Designing a nanobody against arsenate reductase

The target was an arsenate reductase from Alphaproteobacteria, an enzyme that converts arsenate to arsenite.

Target sequence: MKEKAVSEVVIYHNPACGTSRNTLALLREKGVEPRVVEYLRAGWTEAQLTALAARAGVPLRAFLRTRGTPAEALGLTAPDVSEAALAAAMVRDPILVERPVVEGPGGVAVCRPPEKALTLL

Starting nanobody: EVQLVESGGGLVKPGGSLRLSCAASGFTDNFPIMAWFRQAPGKEREFVSKINILGYAEYADSVKGRFTISRDNAKNSLYLQMNSLRAEDTAVYYCARSQFTGRYAYYIWGQGTLVTVSS

Predicted structure:
């Protein structure tokens, strides 16, 4: 029986990040060839970020990358920062999004550790 | 070639229990989400429950607390323990399993097993 795809597997990838590389390698080892989005080059939209967080079942703040980014210097770690402000900042500076984010038939997650990606297949 | 075969359906009184099984064969991947769907007469096929390779499960609201999905990866089998059955649970139950071609996931379906809940 053949039918339309249930979903597309996507990895929002940073090739400079070991966790991101390991996650991509793990998906390939399991026979999945995800669409690879190098988000530092492609960037984000606010709609995209909102949709990913909603599918992951978490507030957008859960996607904020603090270590190794200007997040603290920009005041984004403060508890009262709005989702709109976080989304706008992430659009301006894509490095502010934690990596890798993976989409699959099981949902969306930040795959730290890489094995979390397997729950999404 | 791939195959899913359901079993365990039958006639049961309200409040009773049944355990459905699904045997999978012919698959070459190792990590699929497996799921149960059901289709009552005159209705669209609807989601019942799914379980990932690590055993993490999700349930439709209508069956939470009454149904338990499980899998045995060594036997390549999926189970649905159905307790506290109600008339509205009457349906053909289908086993489904994700399968990947490149970046895309598809469901492969079994033939279904009939569950009738009736006094």
């Amino acid at each position: 029986m053949k039918e339309k795809a249930v979903s597309e597997v996507v990895i929002y990838h940073n090739p400079a990040c070991g966790t991101s590389r390991n996650t991509l390698a793990l998906l390939r080892e399991k026979g999945v060839e995800p669409r690879v989005v190098e988000y530092l080059r492609a960037g984000w939209t606010e709609a995209q970020l909102t949709a990913l967080a909603a599918r992951a079942g978490v507030p957008l703040r859960a996607f904020l990358r603090t270590r190794g980014t200007p997040a603290e210097a920009l005041g984004l770690t403060a508890p009262d920062v709005s989702e709109a402000a976080l989304a706008a900042a992430m659009v301006r500076d894509p490095i502010l999004v934690e990596r890798p984010v993976v989409e699959g038939p099981g949902g969306v997650a930040v795959c730290r550790p890489p094995e979390k990606a397997l729950t999404l297949l | 070639e791939v195959q899913l075969v359901e079993s365990g359906g039958g006639l049961v009184k309200p409040g009773g229990s049944l355990r459905l099984s699904c045997a999978a064969s012919g698959f070459t991947d190792n990590f699929p989400i497996m799921a149960w769907f059901r289709q009552a007469p005159g209705k669209e096929r609807e989601f019942v429950s799914k379980i990932n390779i690590l055993g993490y499960a999700e349930y439709a609201d209508s069956v939470k607390g009454r149904f338990t999905i499980s899998r045995d990866n060594a036997k390549n089998s999926l189970y649905l323990q159905m307790n506290s059955l109600r008339a509205e649970d009457t349906a053909v139950y289908y086993c489904a399993r994700s399968q990947f071609t490149g970046r895309y996931a598809y469901y492969i379906w079994g033939q279904g097993t009939l569950v009738t809940v009736s006094s």

The site comprised the target's N-terminal stretch through Val9, the segment from Lys30 to Arg35, a loop at Pro105 and Gly106, and Leu118, Thr119 and Leu121 at the C-terminus. Numbering runs sequentially along each chain, without an antibody scheme.

All structures and binding outcomes here were computed, not measured. Each variant was compared with its parent, the best design up to that point. Mutated residues belong to the nanobody, and the partners they touch belong to the target.

Variant 1. F31E and Y104N replaced Phe31 in CDR1, which rested against Lys30, and Tyr104 in CDR3, which met Ala5 and Glu8. The variant was expected to fall far short of the parent in binding. It could not be placed reliably on the target. Trading aromatic rings for smaller polar groups may have removed needed packing, though neither mutation was tested alone.

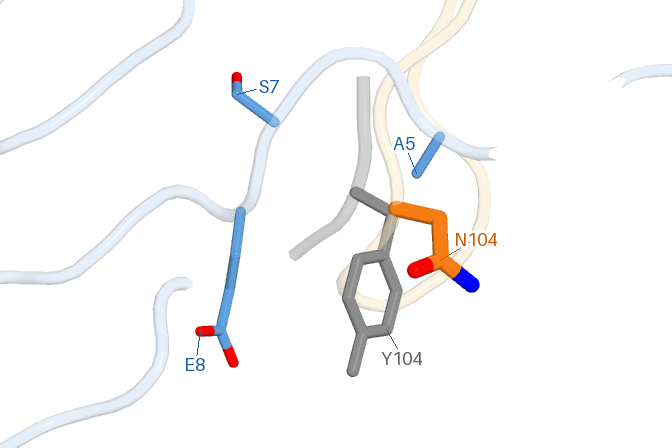
Y104N, overlaid on the parent's pose, with the old side chain gray, the new one orange, and target Ala5, Ser7 and Glu8 blue. These views use one predicted model apiece and draw its polar contacts as dashes; some don't hold up in repeat predictions, and the text doesn't count them.

Variant 2. A105V and Y106E altered Ala105, which made backbone hydrogen bonds with Val6 and Ser7 beside target Pro105, and Tyr106, which lay along Glu3, Lys4 and Ala5. Predicted binding deteriorated sharply, and no dependable binding mode emerged. Branched valine may have been too bulky where the backbones ran so close.

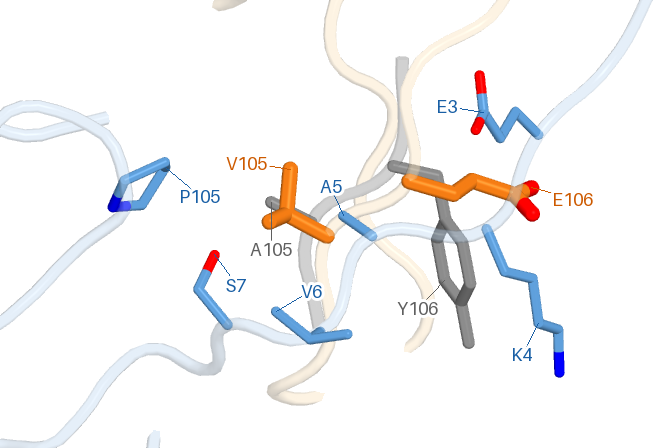
A105V and Y106E beside target Glu3 through Ser7 and Pro105.

Variant 3. N52T and R103W changed Asn52, which touched Thr119, and Arg103. The arginine contacted Glu8, Pro34 and Arg35, forming a salt bridge with Glu8 and backbone hydrogen bonds with Val9 and Glu33. The modelled interface weakened greatly, leaving the nanobody's placement uncertain. Tryptophan cannot form that salt bridge, which probably contributed.

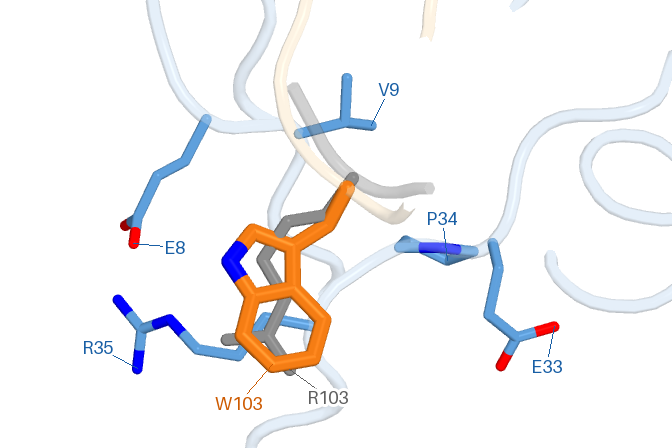
R103W among target Glu8, Val9 and Glu33 through Arg35.

Variant 4. P32G and Y106H replaced Pro32, which only grazed Leu121, and Tyr106, the ring alongside Glu3, Lys4 and Ala5. This mutant was predicted to bind more avidly and became the parent. Gly32 still grazed Leu121, and His106 merely brushed Ala5 and Val6. Target Glu3, however, gained packing with nanobody Phe37, a salt bridge with Lys50 and a hydrogen bond with Tyr107. A smaller residue at 106 may have let the target's N-terminus resettle, or glycine may have relaxed CDR1.

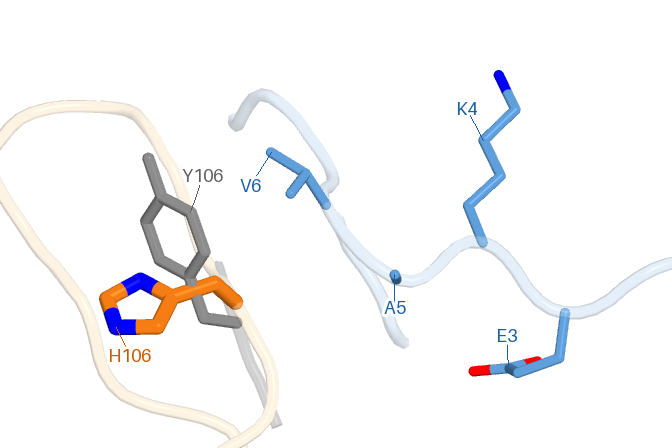
Y106H alongside target Glu3 through Val6.

Variant 5. I33H and H106E changed Ile33, which touched Gly106 and Leu121 and shared a backbone hydrogen bond with the latter, and His106, at the edge of Ala5 and Val6. Predicted affinity increased, and both mutations were carried forward. His33 nestled against Pro105 and Leu121, kept the backbone bond and added a side-chain hydrogen bond to Leu121's backbone. Glu106 stayed peripheral. Nanobody Lys50 exchanged its bonds to Glu3 and Pro105 for one to Gly106's backbone, while nanobody Phe37 left Glu3. Histidine's ability to both pack and hydrogen-bond plausibly helped, though its effect was not isolated.

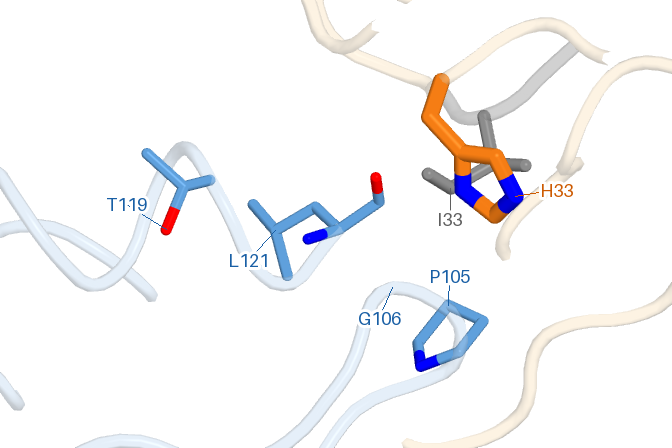
I33H near target Pro105, Gly106, Thr119 and Leu121.

Variant 6. S98V and E106A replaced Ser98, which scarcely reached Pro105 and Leu121, and Glu106, which skimmed Ala5 and Val6. The pair was computed to stabilize the complex, making this the new parent. Val98 now sat against Pro105, while Ala106 remained marginal. Valine's nonpolar surface suits a proline ring, but removing a negative charge near target Glu3 could also have helped.

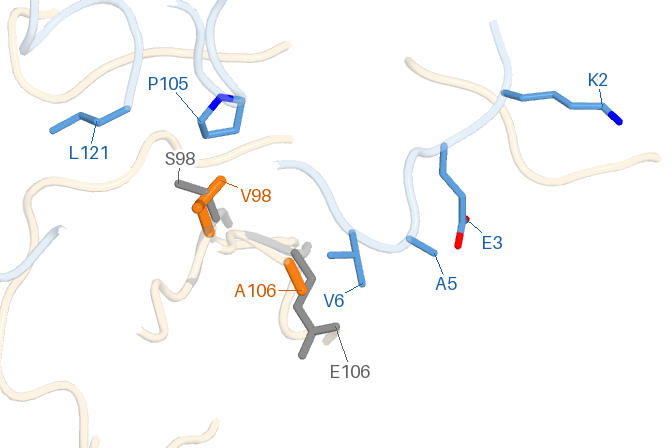
S98V and E106A with target Ala5, Val6, Pro105 and Leu121.

Variant 7. Y104V and A106T altered Tyr104, by now resting on Val6 and Glu8, and Ala106, just within reach of Ala5 and Val6. The variant was expected to fall short of the parent. Thr106 met Lys4, but Val104 only brushed Ser7. Nanobody Arg103 lost its Glu8 salt bridge, and His33 its packing against Leu121. The aromatic ring may have helped hold the neighbouring arginine in place.

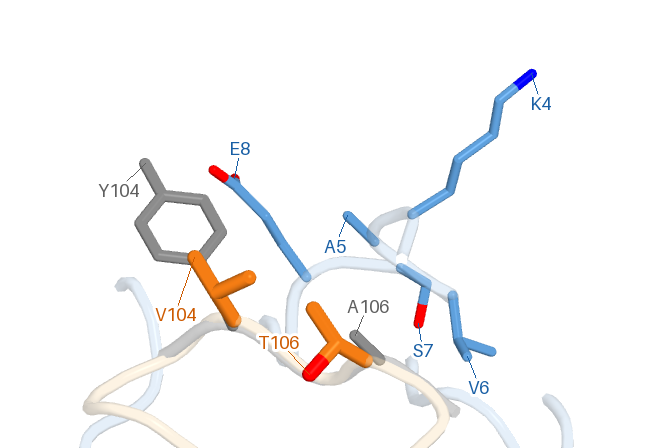
Y104V and A106T along target Lys4 through Glu8.

Variant 8. F100Y and A106Y changed Phe100, seated among Val9, Val32, Pro105 and Leu121, and Ala106, on the fringe of Ala5 and Val6. Relative to the parent, predicted binding deteriorated. Tyr100 kept the same neighbours and Tyr106 reached Glu3, Lys4 and Ala5, but nanobody Tyr104 lost Val6. The cost may have come from placing a hydroxyl in a hydrophobic patch, restoring bulk at 106, or both.

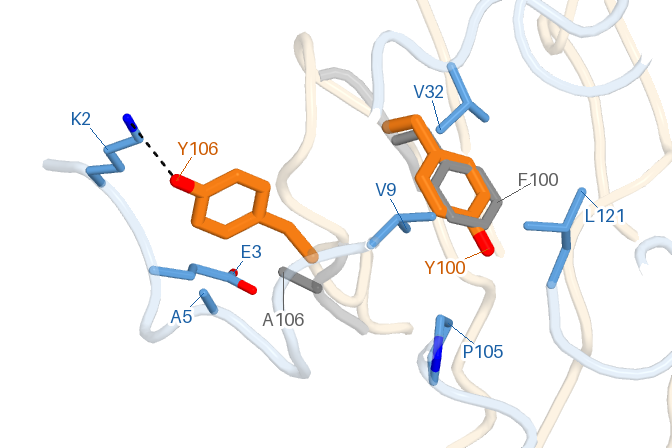
F100Y and A106Y with target Glu3, Ala5, Val9, Val32, Pro105 and Leu121.

Variant 9. G32I and V98N replaced Gly32, in faint contact with Leu121, and Val98, which leaned on Pro105. The modelled interface weakened markedly. Ile32 pressed against Leu121, but Asn98 hardly reached Pro105 or Leu121. Nanobody Ala105 also lost Pro105, and contacts around target Leu118 and Thr119 were reshuffled. The new packing apparently could not offset losing nonpolar cover on the proline.

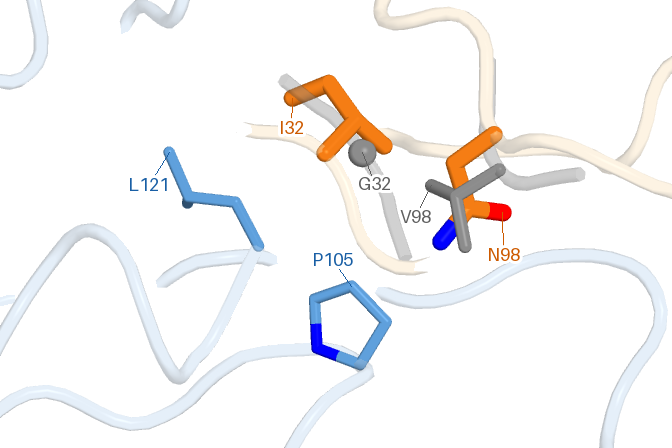
G32I and V98N beside target Pro105 and Leu121.

Variant 10. L54V and F100H altered Leu54, which touched Leu118, and Phe100, the ring amid Val9, Val32, Pro105 and Leu121. The mutant was predicted to bind far less avidly, with no trustworthy arrangement on the target. Histidine was probably too polar for this patch, and shortening Leu54 may have added to the loss.

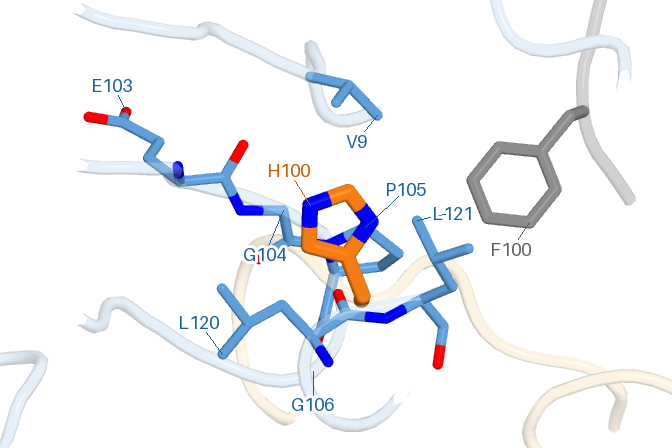
F100H, overlaid on the parent's pose, near target Val9, Pro105 and Leu121.

Variant 11. H33Y and Y104F changed His33, which touched Pro105 and hydrogen-bonded to Leu121, and Tyr104, which covered Val6 and Glu8. Computed affinity decreased steeply. Phe104 kept tyrosine's partners, whereas Tyr33 lay against Pro105 and Gly106 and lost its hold on Leu121. That suggested position 33 as the larger problem.

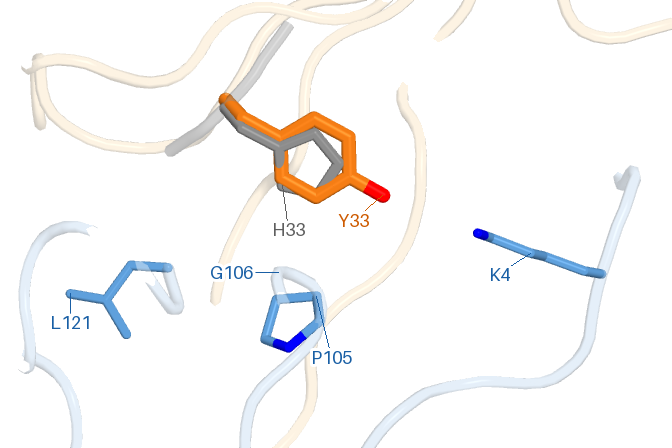
H33Y with target Lys4, Pro105, Gly106 and Leu121.

Variant 12. H33F and G102F replaced His33, the partner of Pro105 and Leu121, and Gly102, which shared a backbone hydrogen bond with target Glu33. The pair was predicted to destabilize the complex severely. Phe33 met Pro105 and Gly106 and kept the backbone bond to Leu121, but could not supply histidine's side-chain bond. Phe102 kept its own bond and leaned on Glu33, while nanobody Arg103 switched from backbone to side chain in bonding to that residue. Either disturbance could have been costly.

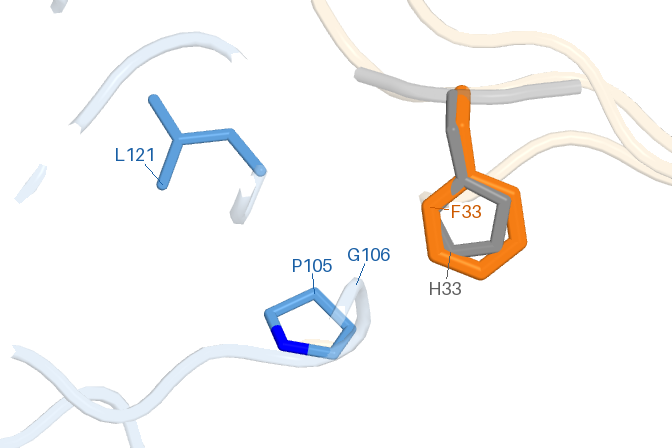
H33F near target Pro105, Gly106 and Leu121.

Variant 13. I53L and R103N altered Ile53, which skimmed Leu118, and Arg103, the salt-bridge partner of Glu8. The variant was expected to trail the parent in binding. Leu53 made no lasting contact. Asn103 retained the backbone bonds, touched Pro34 and hydrogen-bonded to Glu8, perhaps only a partial substitute for the charge pair.

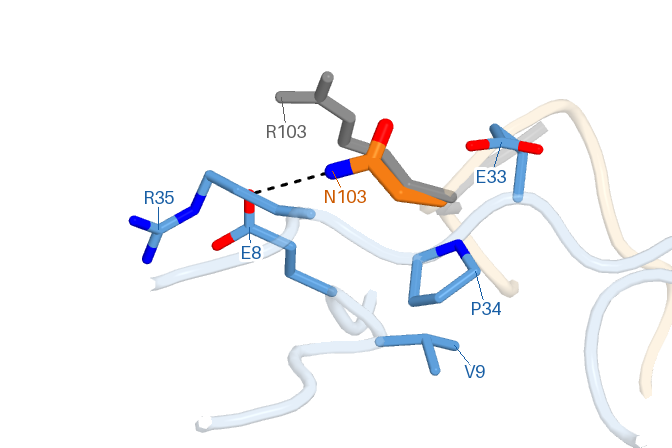
R103N among target Glu8, Val9 and Glu33 through Arg35.

Variant 14. K50Q and R103Y changed Lys50, by now only brushing Pro105 and Gly106, and Arg103, which lay across Glu8, Pro34 and Arg35. Predicted binding deteriorated drastically, and no convincing complex emerged. Both mutations removed positive charge, with the Glu8 salt bridge probably the greater loss.

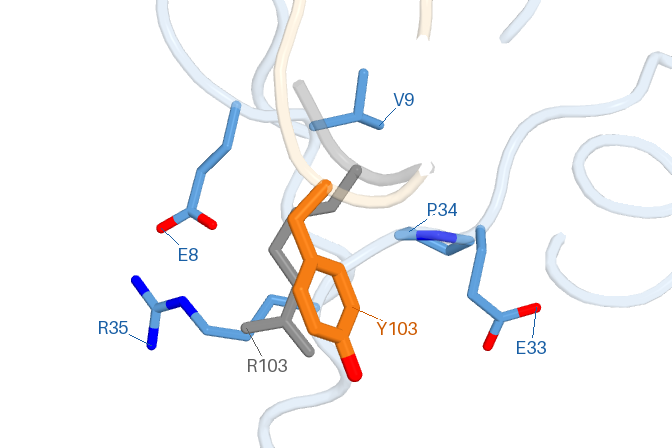
R103Y beside target Glu8, Val9 and Glu33 through Arg35.

Variant 15. R103L and A106W replaced Arg103, paired with Glu8, and Ala106, loosely adjoining Ala5 and Val6. The modelled interface became much weaker. Leu103 preserved the backbone bonds and contact with Glu8 and Pro34, but offered the carboxylate no polar partner. Trp106 reached Glu3 and Lys4, while nanobody His33, Val98 and Tyr104 each lost packing. Both the missing charge and the added bulk may have mattered.

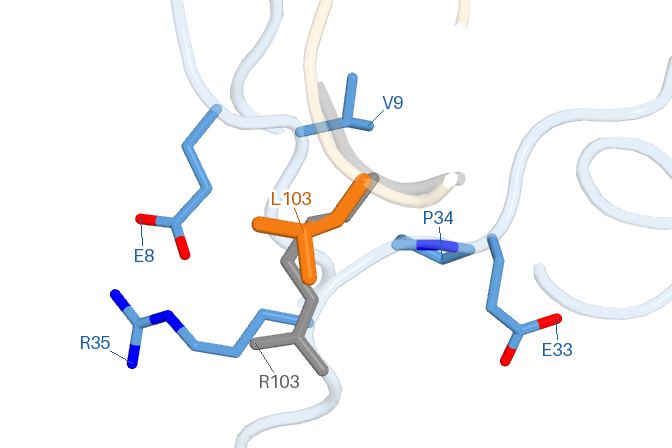
R103L with target Glu8, Val9 and Glu33 through Arg35.

Variant 16. F100Y and A105I altered Phe100, in the hydrophobic patch around Val9 and Val32, and Ala105, which bonded to Ser7's backbone and touched target Pro105. The mutant was expected to bind much less avidly, and its position on the target was unresolved. Since F100Y accompanied a milder loss in variant 8, crowding at 105 seemed likely, as in variant 2.

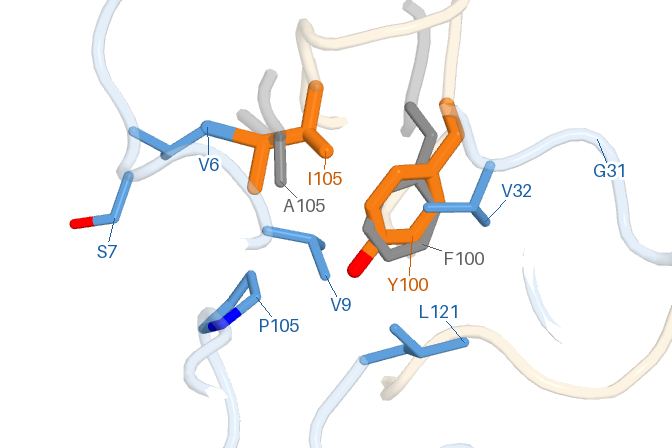
F100Y and A105I among target Val6, Ser7, Val9, Val32, Pro105 and Leu121.

The best design overall was variant 6, predicted to bind far better than the start, with moderate confidence in its modelled interface. It carried P32G, I33H, S98V and Y106A.

Final nanobody: EVQLVESGGGLVKPGGSLRLSCAASGFTDNFGHMAWFRQAPGKEREFVSKINILGYAEYADSVKGRFTISRDNAKNSLYLQMNSLRAEDTAVYYCARVQFTGRYAAYIWGQGTLVTVSS

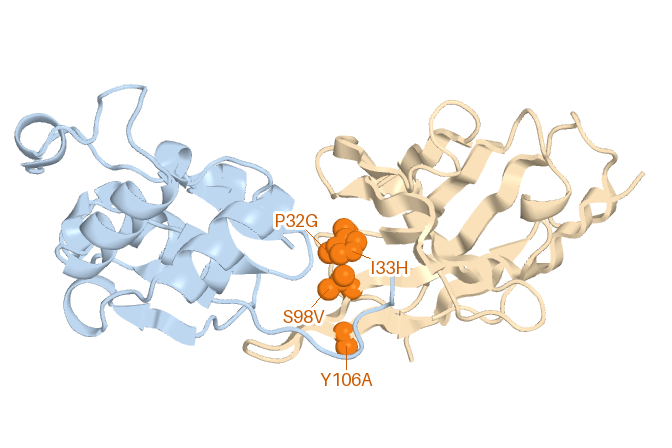
The final complex, with the target pale blue, the nanobody pale orange, and side chains that differ from the start as orange spheres.

For this target, the predictions favored a CDR3 that hydrogen-bonded backbone to backbone through Gly102, Arg103 and Ala105. They preferred phenylalanine at 100 for the target's hydrophobic patch, valine at 98 against Pro105, and an aromatic ring at 104 over Val6 and Glu8. Arginine at 103 suited Glu8 despite the like charge of nearby target Arg35. In CDR1, they favored glycine at 32 beside a histidine at 33 that could hydrogen-bond to Leu121.

Because mutations came in pairs, these preferences remain inferences. The predictions argued against polar groups at 98 or 100, neutral replacements at 103, larger rings at 33 and branched side chains at 105. Position 106 fared best as alanine, even though bulkier residues there could touch more of the target.